# Designing a nanobody against an AIG2-like protein

The target was a gamma-glutamylcyclotransferase AIG2-like domain-containing protein from Bacteroidota.

Target sequence: MVHLFSYGTLQKEQVQLETFGRLLEGEKDILTGYTMKMVEITDPEVLRKSNQKYHPILELSGDSSDEVEGMLFEVTEEEILRADEYEVDDYKRIETVFKSGKKGFIYVAK

Starting nanobody, numbered sequentially rather than by an antibody scheme: EVQLVESGGGVVQPGGSLRLSCAASGFTISSYAMYWYRQAAGIERELIASIFPDGITRYADSVKGRFTISRDNSENTMYLQMNSLRAEDTGLYYCVKRNRGSLDAPSLDELFHWGQGTLVTVSS

Predicted complex (target, then binder):
Amino acid sequence: MVHLFSYGTLQKEQVQLETFGRLLEGEKDILTGYTMKMVEITDPEVLRKSNQKYHPILELSGDSSDEVEGMLFEVTEEEILRADEYEVDDYKRIETVFKSGKKGFIYVAK
Amino acid sequence: EVQLVESGGGVVQPGGSLRLSCAASGFTISSYAMYWYRQAAGIERELIASIFPDGITRYADSVKGRFTISRDNSENTMYLQMNSLRAEDTGLYYCVKRNRGSLDAPSLDELFHWGQGTLVTVSS
């Protein structure tokens, strides 16, 4: 089991079901030193397959007072590989330490 | 431009069958997670079936064993075969494309592209 951080729609039960086929267990946590922003995607394949030119991304801010509230969910290693299928082209997965001291994964720009 | 066009809805008796189609354009259907959602009047949309790029399928418990999701990559079309239909299956059925680059998003508007829906009525 590993941890996956969610600040948004993955917290919704229907999104968990469509993404992973099950409800996830998790607890509140805080990602420090990051901000969420919308980033223009220039990859032609992503633009062709998406109605959206701008995509959300977590960005390292360099300021420890910046915080993103969310949920830290327990997922299997197989499930994290499936999650990578949604982000592979423009994002990379990294592990970081949350305010609780727990380790978990986030997606950031390549 | 992404377009999803559902067809195949109609009126059917309990125990009957229908096959829904979703013709996709503007993207290659086999490269994306695709879904069928349904919505009964006054109720939130329910995810009922999923098909992933690797061909794995998943179903809600309410339809498992009765519904089959499939796709024909040469026609760029997804299908929902609905058997043993019940009154509770009545609703508007949506074809849904999962957008890539958005595992997690601020709202559902960034996550999905929705078709217009096709109505299924199961009446005794």

All structures and binding effects described here were inferred by computation, and none was measured.

## Along the CDR3 loop

Trial 1 made the CDR3 mutation L108D in the starting nanobody, the first baseline, and predicted binding was weaker. The leucine had rested against target T9 and K12. Aspartate might seem a natural partner for that lysine, but the variant could not be placed reliably on the target. Losing the leucine's nonpolar surface may have cost more than a charge could repay, and the mutation was dropped.

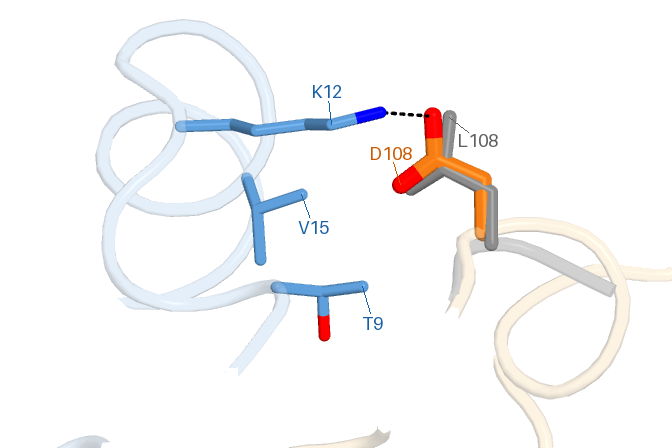
L108D beside target T9, K12 and V15, with the old side chain in gray, the new one in orange and target residues in blue. Throughout, dashed lines are the polar contacts of just the one model drawn; some don't hold up in repeat predictions, and the text doesn't count them.

Trial 2 combined R58Y in CDR2 with L108I, a pair that was expected to hurt binding. Binder R58 had sat near another positive residue, target R82, and tyrosine would remove that repulsion. Isoleucine would stay nonpolar beside target T9 and K12, although it branches closer to the backbone than leucine. With no dependable model of the complex, neither mutation could be singled out, and neither was kept.

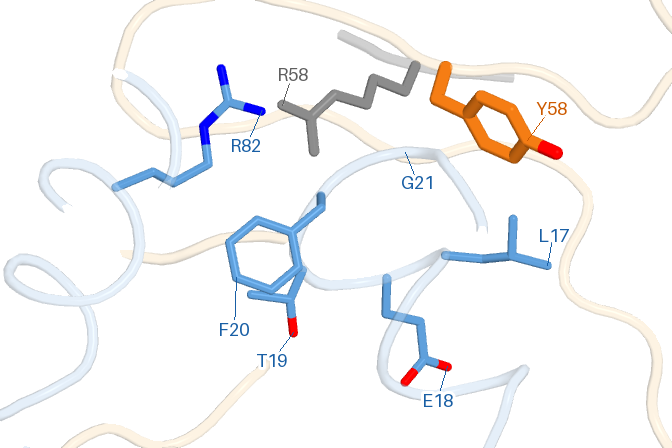
R58Y with target L17 through G21 and R82.

In trial 3, the CDR3 mutation G101L weakened predicted binding. The glycine's backbone had formed a hydrogen bond with the backbone of target Y86, whereas the variant's position on the target was uncertain. Glycine permits close approaches and unusual backbone angles, so a leucine may have crowded the site or distorted the loop. G101 stayed.

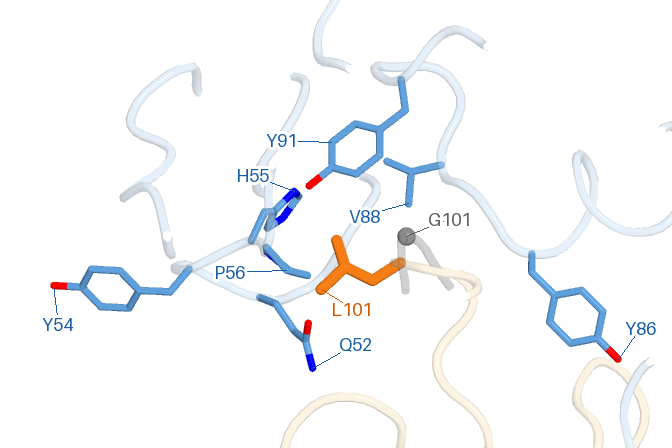
G101L among target H55, P56, Y86, V88 and Y91.

Trial 4 tested E110M in CDR3, and predicted binding was essentially unchanged. A hydrogen bond from this residue's backbone to target Q52 gave way to nonpolar contact with target M38. Binder R100 gained a backbone hydrogen bond with target K49, while binder R98 lost its bond to target T19 and binder P106 lost contact with target M36. The gains and losses appeared to cancel, and the baseline was retained.

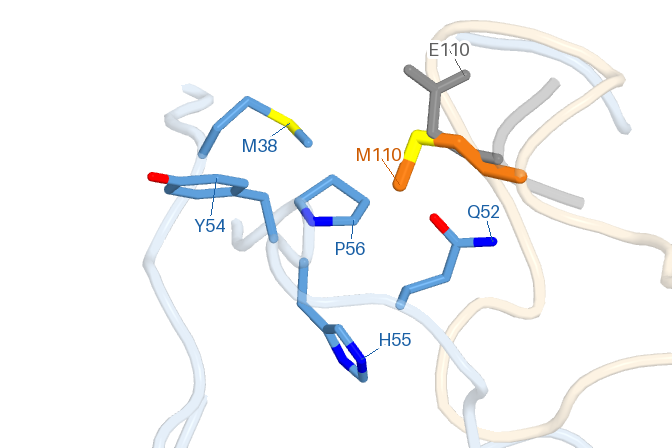
E110M near target M38, Q52, H55 and P56.

Trial 5 introduced R100K, also in CDR3, which was expected to make little difference. The arginine had only grazed target K49, H55, Y86 and V88, and the lysine similarly brushed H55, Y86 and V88. A side chain so loosely engaged could presumably be exchanged for another of the same charge. The mutation was not adopted.

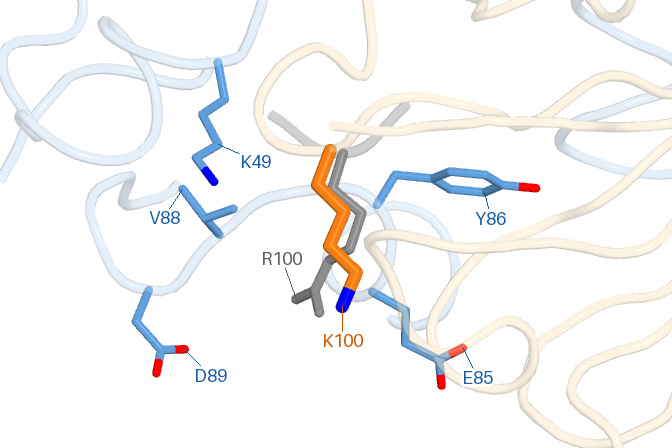
R100K near target K49, E85, Y86 and V88.

## Around target E18 and the S6 to L10 segment

Trial 6 paired Y35R in CDR1 with R98K in CDR3, and predicted binding was much weaker. Binder Y35 had lain against target E18. Binder R98 had formed a salt bridge with that glutamate, hydrogen-bonded to target T19 and leaned on target Y86.

The variant had no convincing binding arrangement and was discarded. Extra positive charge near the glutamate apparently could not replace the fit of an aromatic ring and arginine's flat guanidinium group, though the two losses could not be separated.

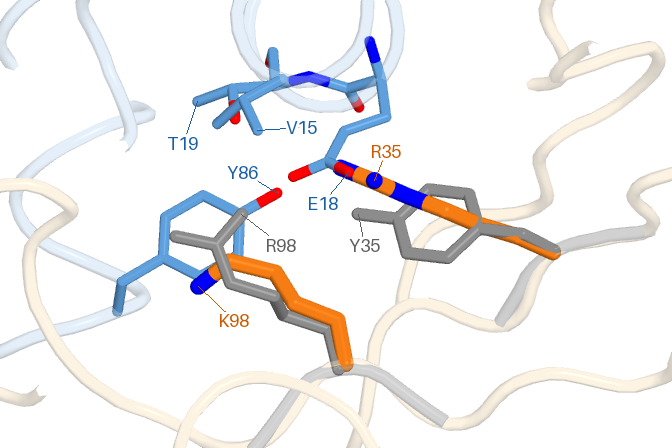
Y35R and R98K laid onto the earlier design's pose, with target V15, E18, T19 and Y86.

Trial 7 made G26D in CDR1 and D104L in CDR3, which together were expected to hurt binding greatly. Binder G26 had made no lasting contact. Binder D104, by contrast, had hydrogen-bonded to target S6 and to the backbone of target Y7, G8, T9 and L10.

A run of backbone NH groups can cradle a carboxylate, and a leucine side chain cannot accept their hydrogen bonds. D104L was therefore the likelier cause, although it was not tested alone and no reliable complex emerged. The baseline stood.

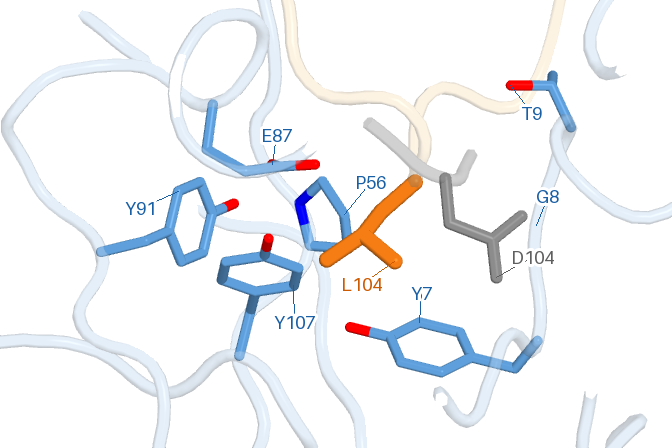
D104L with target Y7, G8, T9, P56 and E87.

With Y35F alone, trial 8 gave weaker predicted binding. Phenylalanine preserved the ring that had touched target E18 and removed only the hydroxyl, yet the variant could not be positioned with confidence. The starting contacts did not explain this, although the result hinted at a polar role for the hydroxyl. The tyrosine was retained.

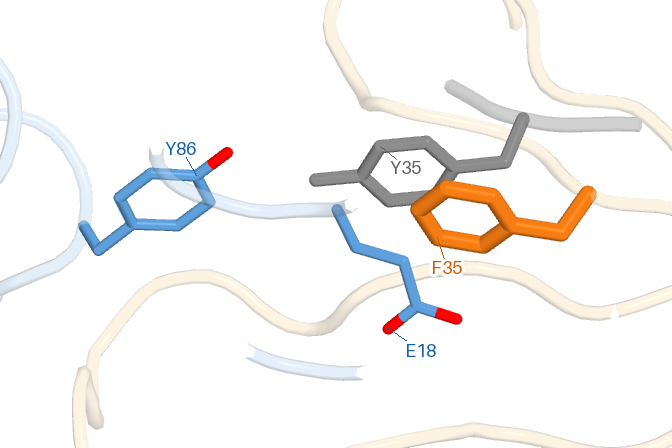
Y35F beside target E18 and Y86.

Trial 9 combined F52Q in CDR2 with E110D in CDR3, and predicted binding was stronger. Binder F52 had merely skimmed target E18 and R82, whereas the glutamine formed a hydrogen bond to target Y86. At binder position 110, the backbone bond to target Q52 disappeared, leaving a faint contact with target M38. The new polar contact from CDR2 offered a plausible explanation, but this trial could not divide the credit. Both mutations entered the baseline.

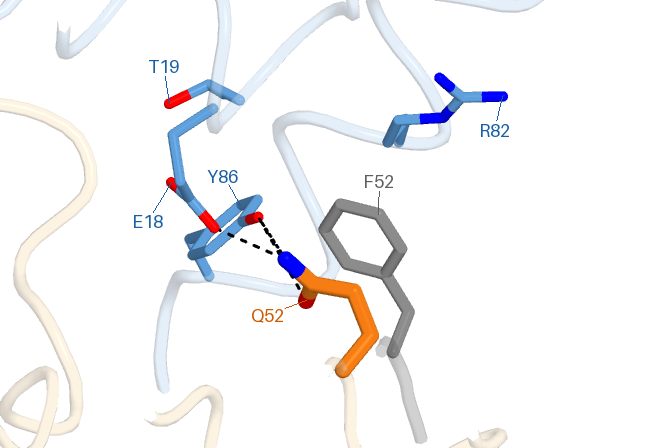
F52Q with target E18, T19, R82 and Y86.

Trial 10 added F112H in CDR3, which was expected to help binding substantially. Binder F112 had touched target E18 in the starting design but had no consistent contact in the current baseline. Histidine both lay against that glutamate and hydrogen-bonded to it, while framework residue L47 shifted from target Q14 to target L17. A ring able to donate a hydrogen bond probably suited the carboxylate better than a nonpolar one. F112H was carried forward.

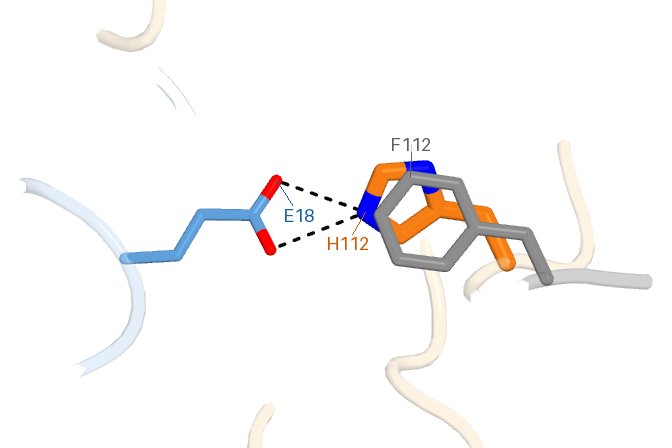
F112H beside target E18.

## The middle of CDR3

In trial 11, R100K together with D104E made predicted binding much weaker. Binder position 100 remained loosely engaged. The glutamate at 104 kept the hydrogen bonds to target S6 and the Y7 to L10 backbone, but lost its own backbone's bond to target Y7 and its packing against target L10. Binder L103 and P106 also lost packing against target E87 and Y7, respectively, and binder Y32 lost a bond to target K49.

Since R100K had been neutral on an earlier baseline, the likelier explanation was that glutamate's extra methylene displaced the surrounding loop. Both mutations were set aside.

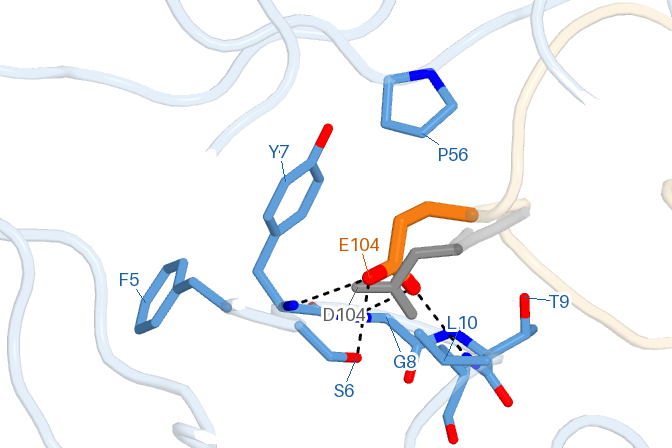
D104E with target F5 through L10 and P56.

Trial 12 introduced L103D and P106N, and the pair was expected to hurt binding severely. Binder L103 had nestled among target L4, L10, A83, Y86, E87 and Y107. The aspartate gained a backbone bond with target T9 but gave up that packing and brought a negative charge near target E87. Binder P106 had fitted against target Y7, M36, M38 and P56, whereas asparagine made only glancing contacts.

Binder D104 also lost its bond to target S6, and new contacts elsewhere did not compensate. Both sites seemed to favor nonpolar side chains, though their separate contributions were unknown. The baseline did not change.

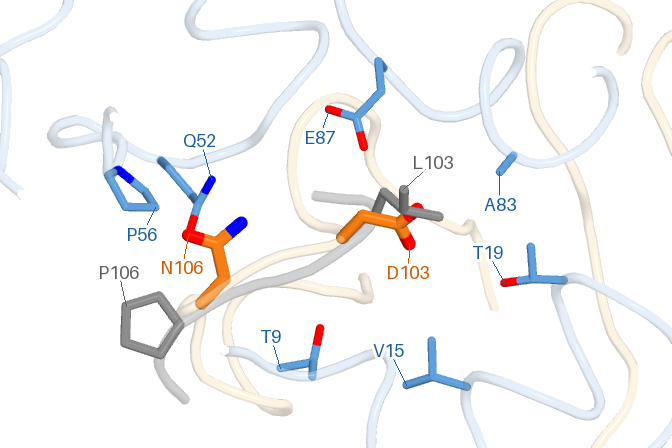
L103D and P106N with target T9, Q52, P56, A83 and E87.

## CDR2 and the surface around target R82

Trial 13 paired R58Y with the CDR3 mutation S107D, and predicted binding became stronger. Binder R58 had touched target G21 while sitting close to the like charge of target R82. Tyrosine spread across target T19, F20 and G21 and hydrogen-bonded to R82. Binder position 107 only brushed target T9, before and after. Binder Y35 and Y37 gained hydrogen bonds to target Y86 and Q14, respectively, although binder R98 lost its bond to target T19.

Replacing a repulsion with a hydrogen bond plausibly helped, but R58Y was not isolated. Its different result in trial 2 could have reflected the partner mutations or the earlier baseline. R58Y and S107D both joined the baseline.

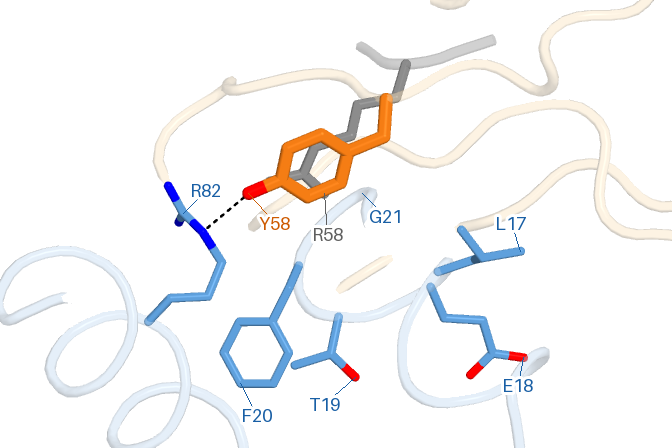
R58Y alongside target T19, F20, G21 and R82.

Trial 14 restored the binder's original phenylalanine with Q52F, and predicted binding was far weaker. In this baseline, the glutamine had hydrogen-bonded to target Y86 and the backbone of target E18 while resting on target R82. Phenylalanine lay against target T19 and R82 but could make neither bond. Binder Y35 and S50 also lost bonds to target Y86 and E18, respectively. Despite some gains in CDR3, the result suggested that the glutamine supported a wider polar network, and it was retained.

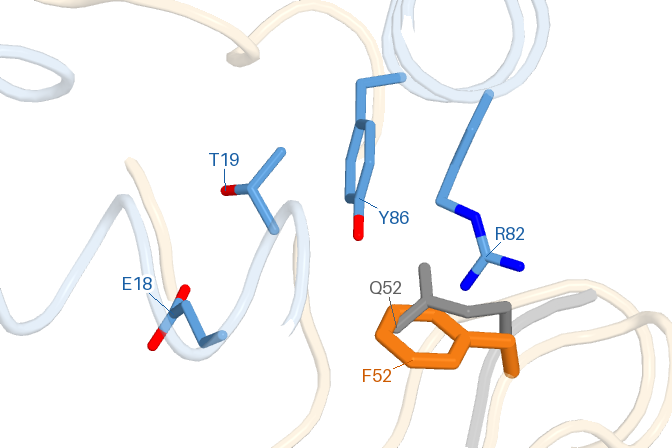
Q52F with target E18, T19, R82 and Y86.

Trial 15 made the binder mutations Q52Y and H112Q, which were expected to hurt binding markedly. Tyrosine kept the bond to the backbone of target E18 but lost the contacts with target Y86 and R82. Glutamine at 112 still hydrogen-bonded to target E18, without the packing that histidine had provided. Binder Y35 and S50 both lost their bonds to the same glutamate. Hydrogen bonding without the matching shape seemed insufficient, though either mutation could have been responsible. Neither was kept.

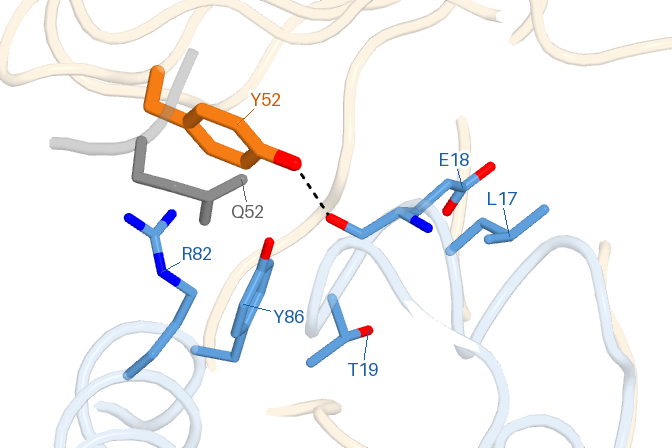
Q52Y near target L17, E18, T19, R82 and Y86.

Trial 16 shortened the binder's glutamine with Q52N, and predicted binding weakened sharply. Asparagine carries the same amide, but it made only faint contact with target R82 and Y86 and formed none of the glutamine's hydrogen bonds. Binder Y35 also lost its bonds to target E18 and Y86. The amide probably needed glutamine's reach to span these residues, and the baseline remained as it was.

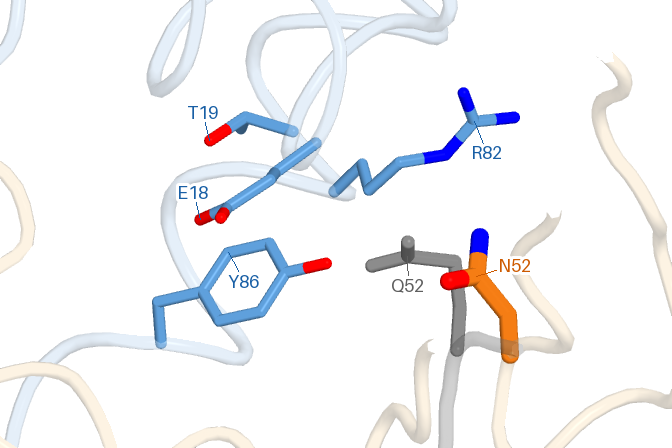
Q52N with target E18, T19, R82 and Y86.

## The interface as a whole

The best design overall came from trial 13 and carried F52Q, R58Y, S107D, E110D and F112H. Its predicted binding was much stronger than that of the starting nanobody, and its interface was modelled with confidence.

Final sequence: EVQLVESGGGVVQPGGSLRLSCAASGFTISSYAMYWYRQAAGIERELIASIQPDGITYYADSVKGRFTISRDNSENTMYLQMNSLRAEDTGLYYCVKRNRGSLDAPDLDDLHHWGQGTLVTVSS

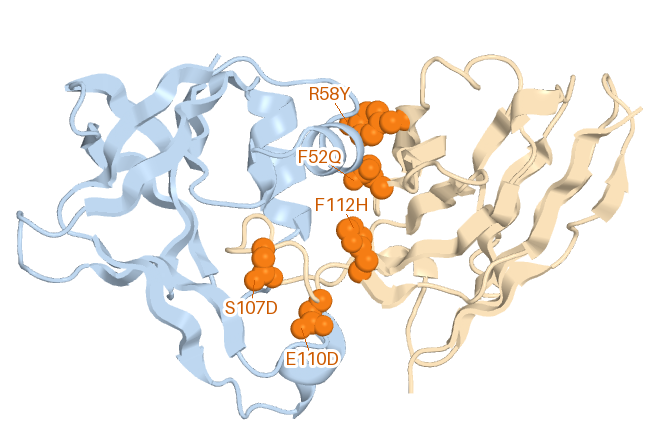
The final complex, with the target in pale blue, the binder in pale orange and the side chains that differ from the start as orange spheres.

In CDR3, the predictions favored a short carboxylate, D104, against the target's S6 to L10 segment, with glycine at binder position 101 and nonpolar L103, P106 and L108 nearby. Around target E18, they favored binder Y35 with its hydroxyl, the salt bridge from R98, and a hydrogen-bonding ring at H112. In CDR2, they favored glutamine at 52 to link target E18 and Y86, and probably tyrosine at 58 beside target R82. Binder positions 100, 107 and 110 appeared more tolerant.

The predictions argued against bulk at binder position 101, aspartate at 108, phenylalanine at 35, and an aromatic ring or shorter amide at 52. With less certainty, because the mutations came in pairs, they also disfavored polar residues at 103 and 106 and a longer or nonpolar side chain at 104. At the closely fitted positions, the target appeared to need a particular length and shape as well as suitable chemistry.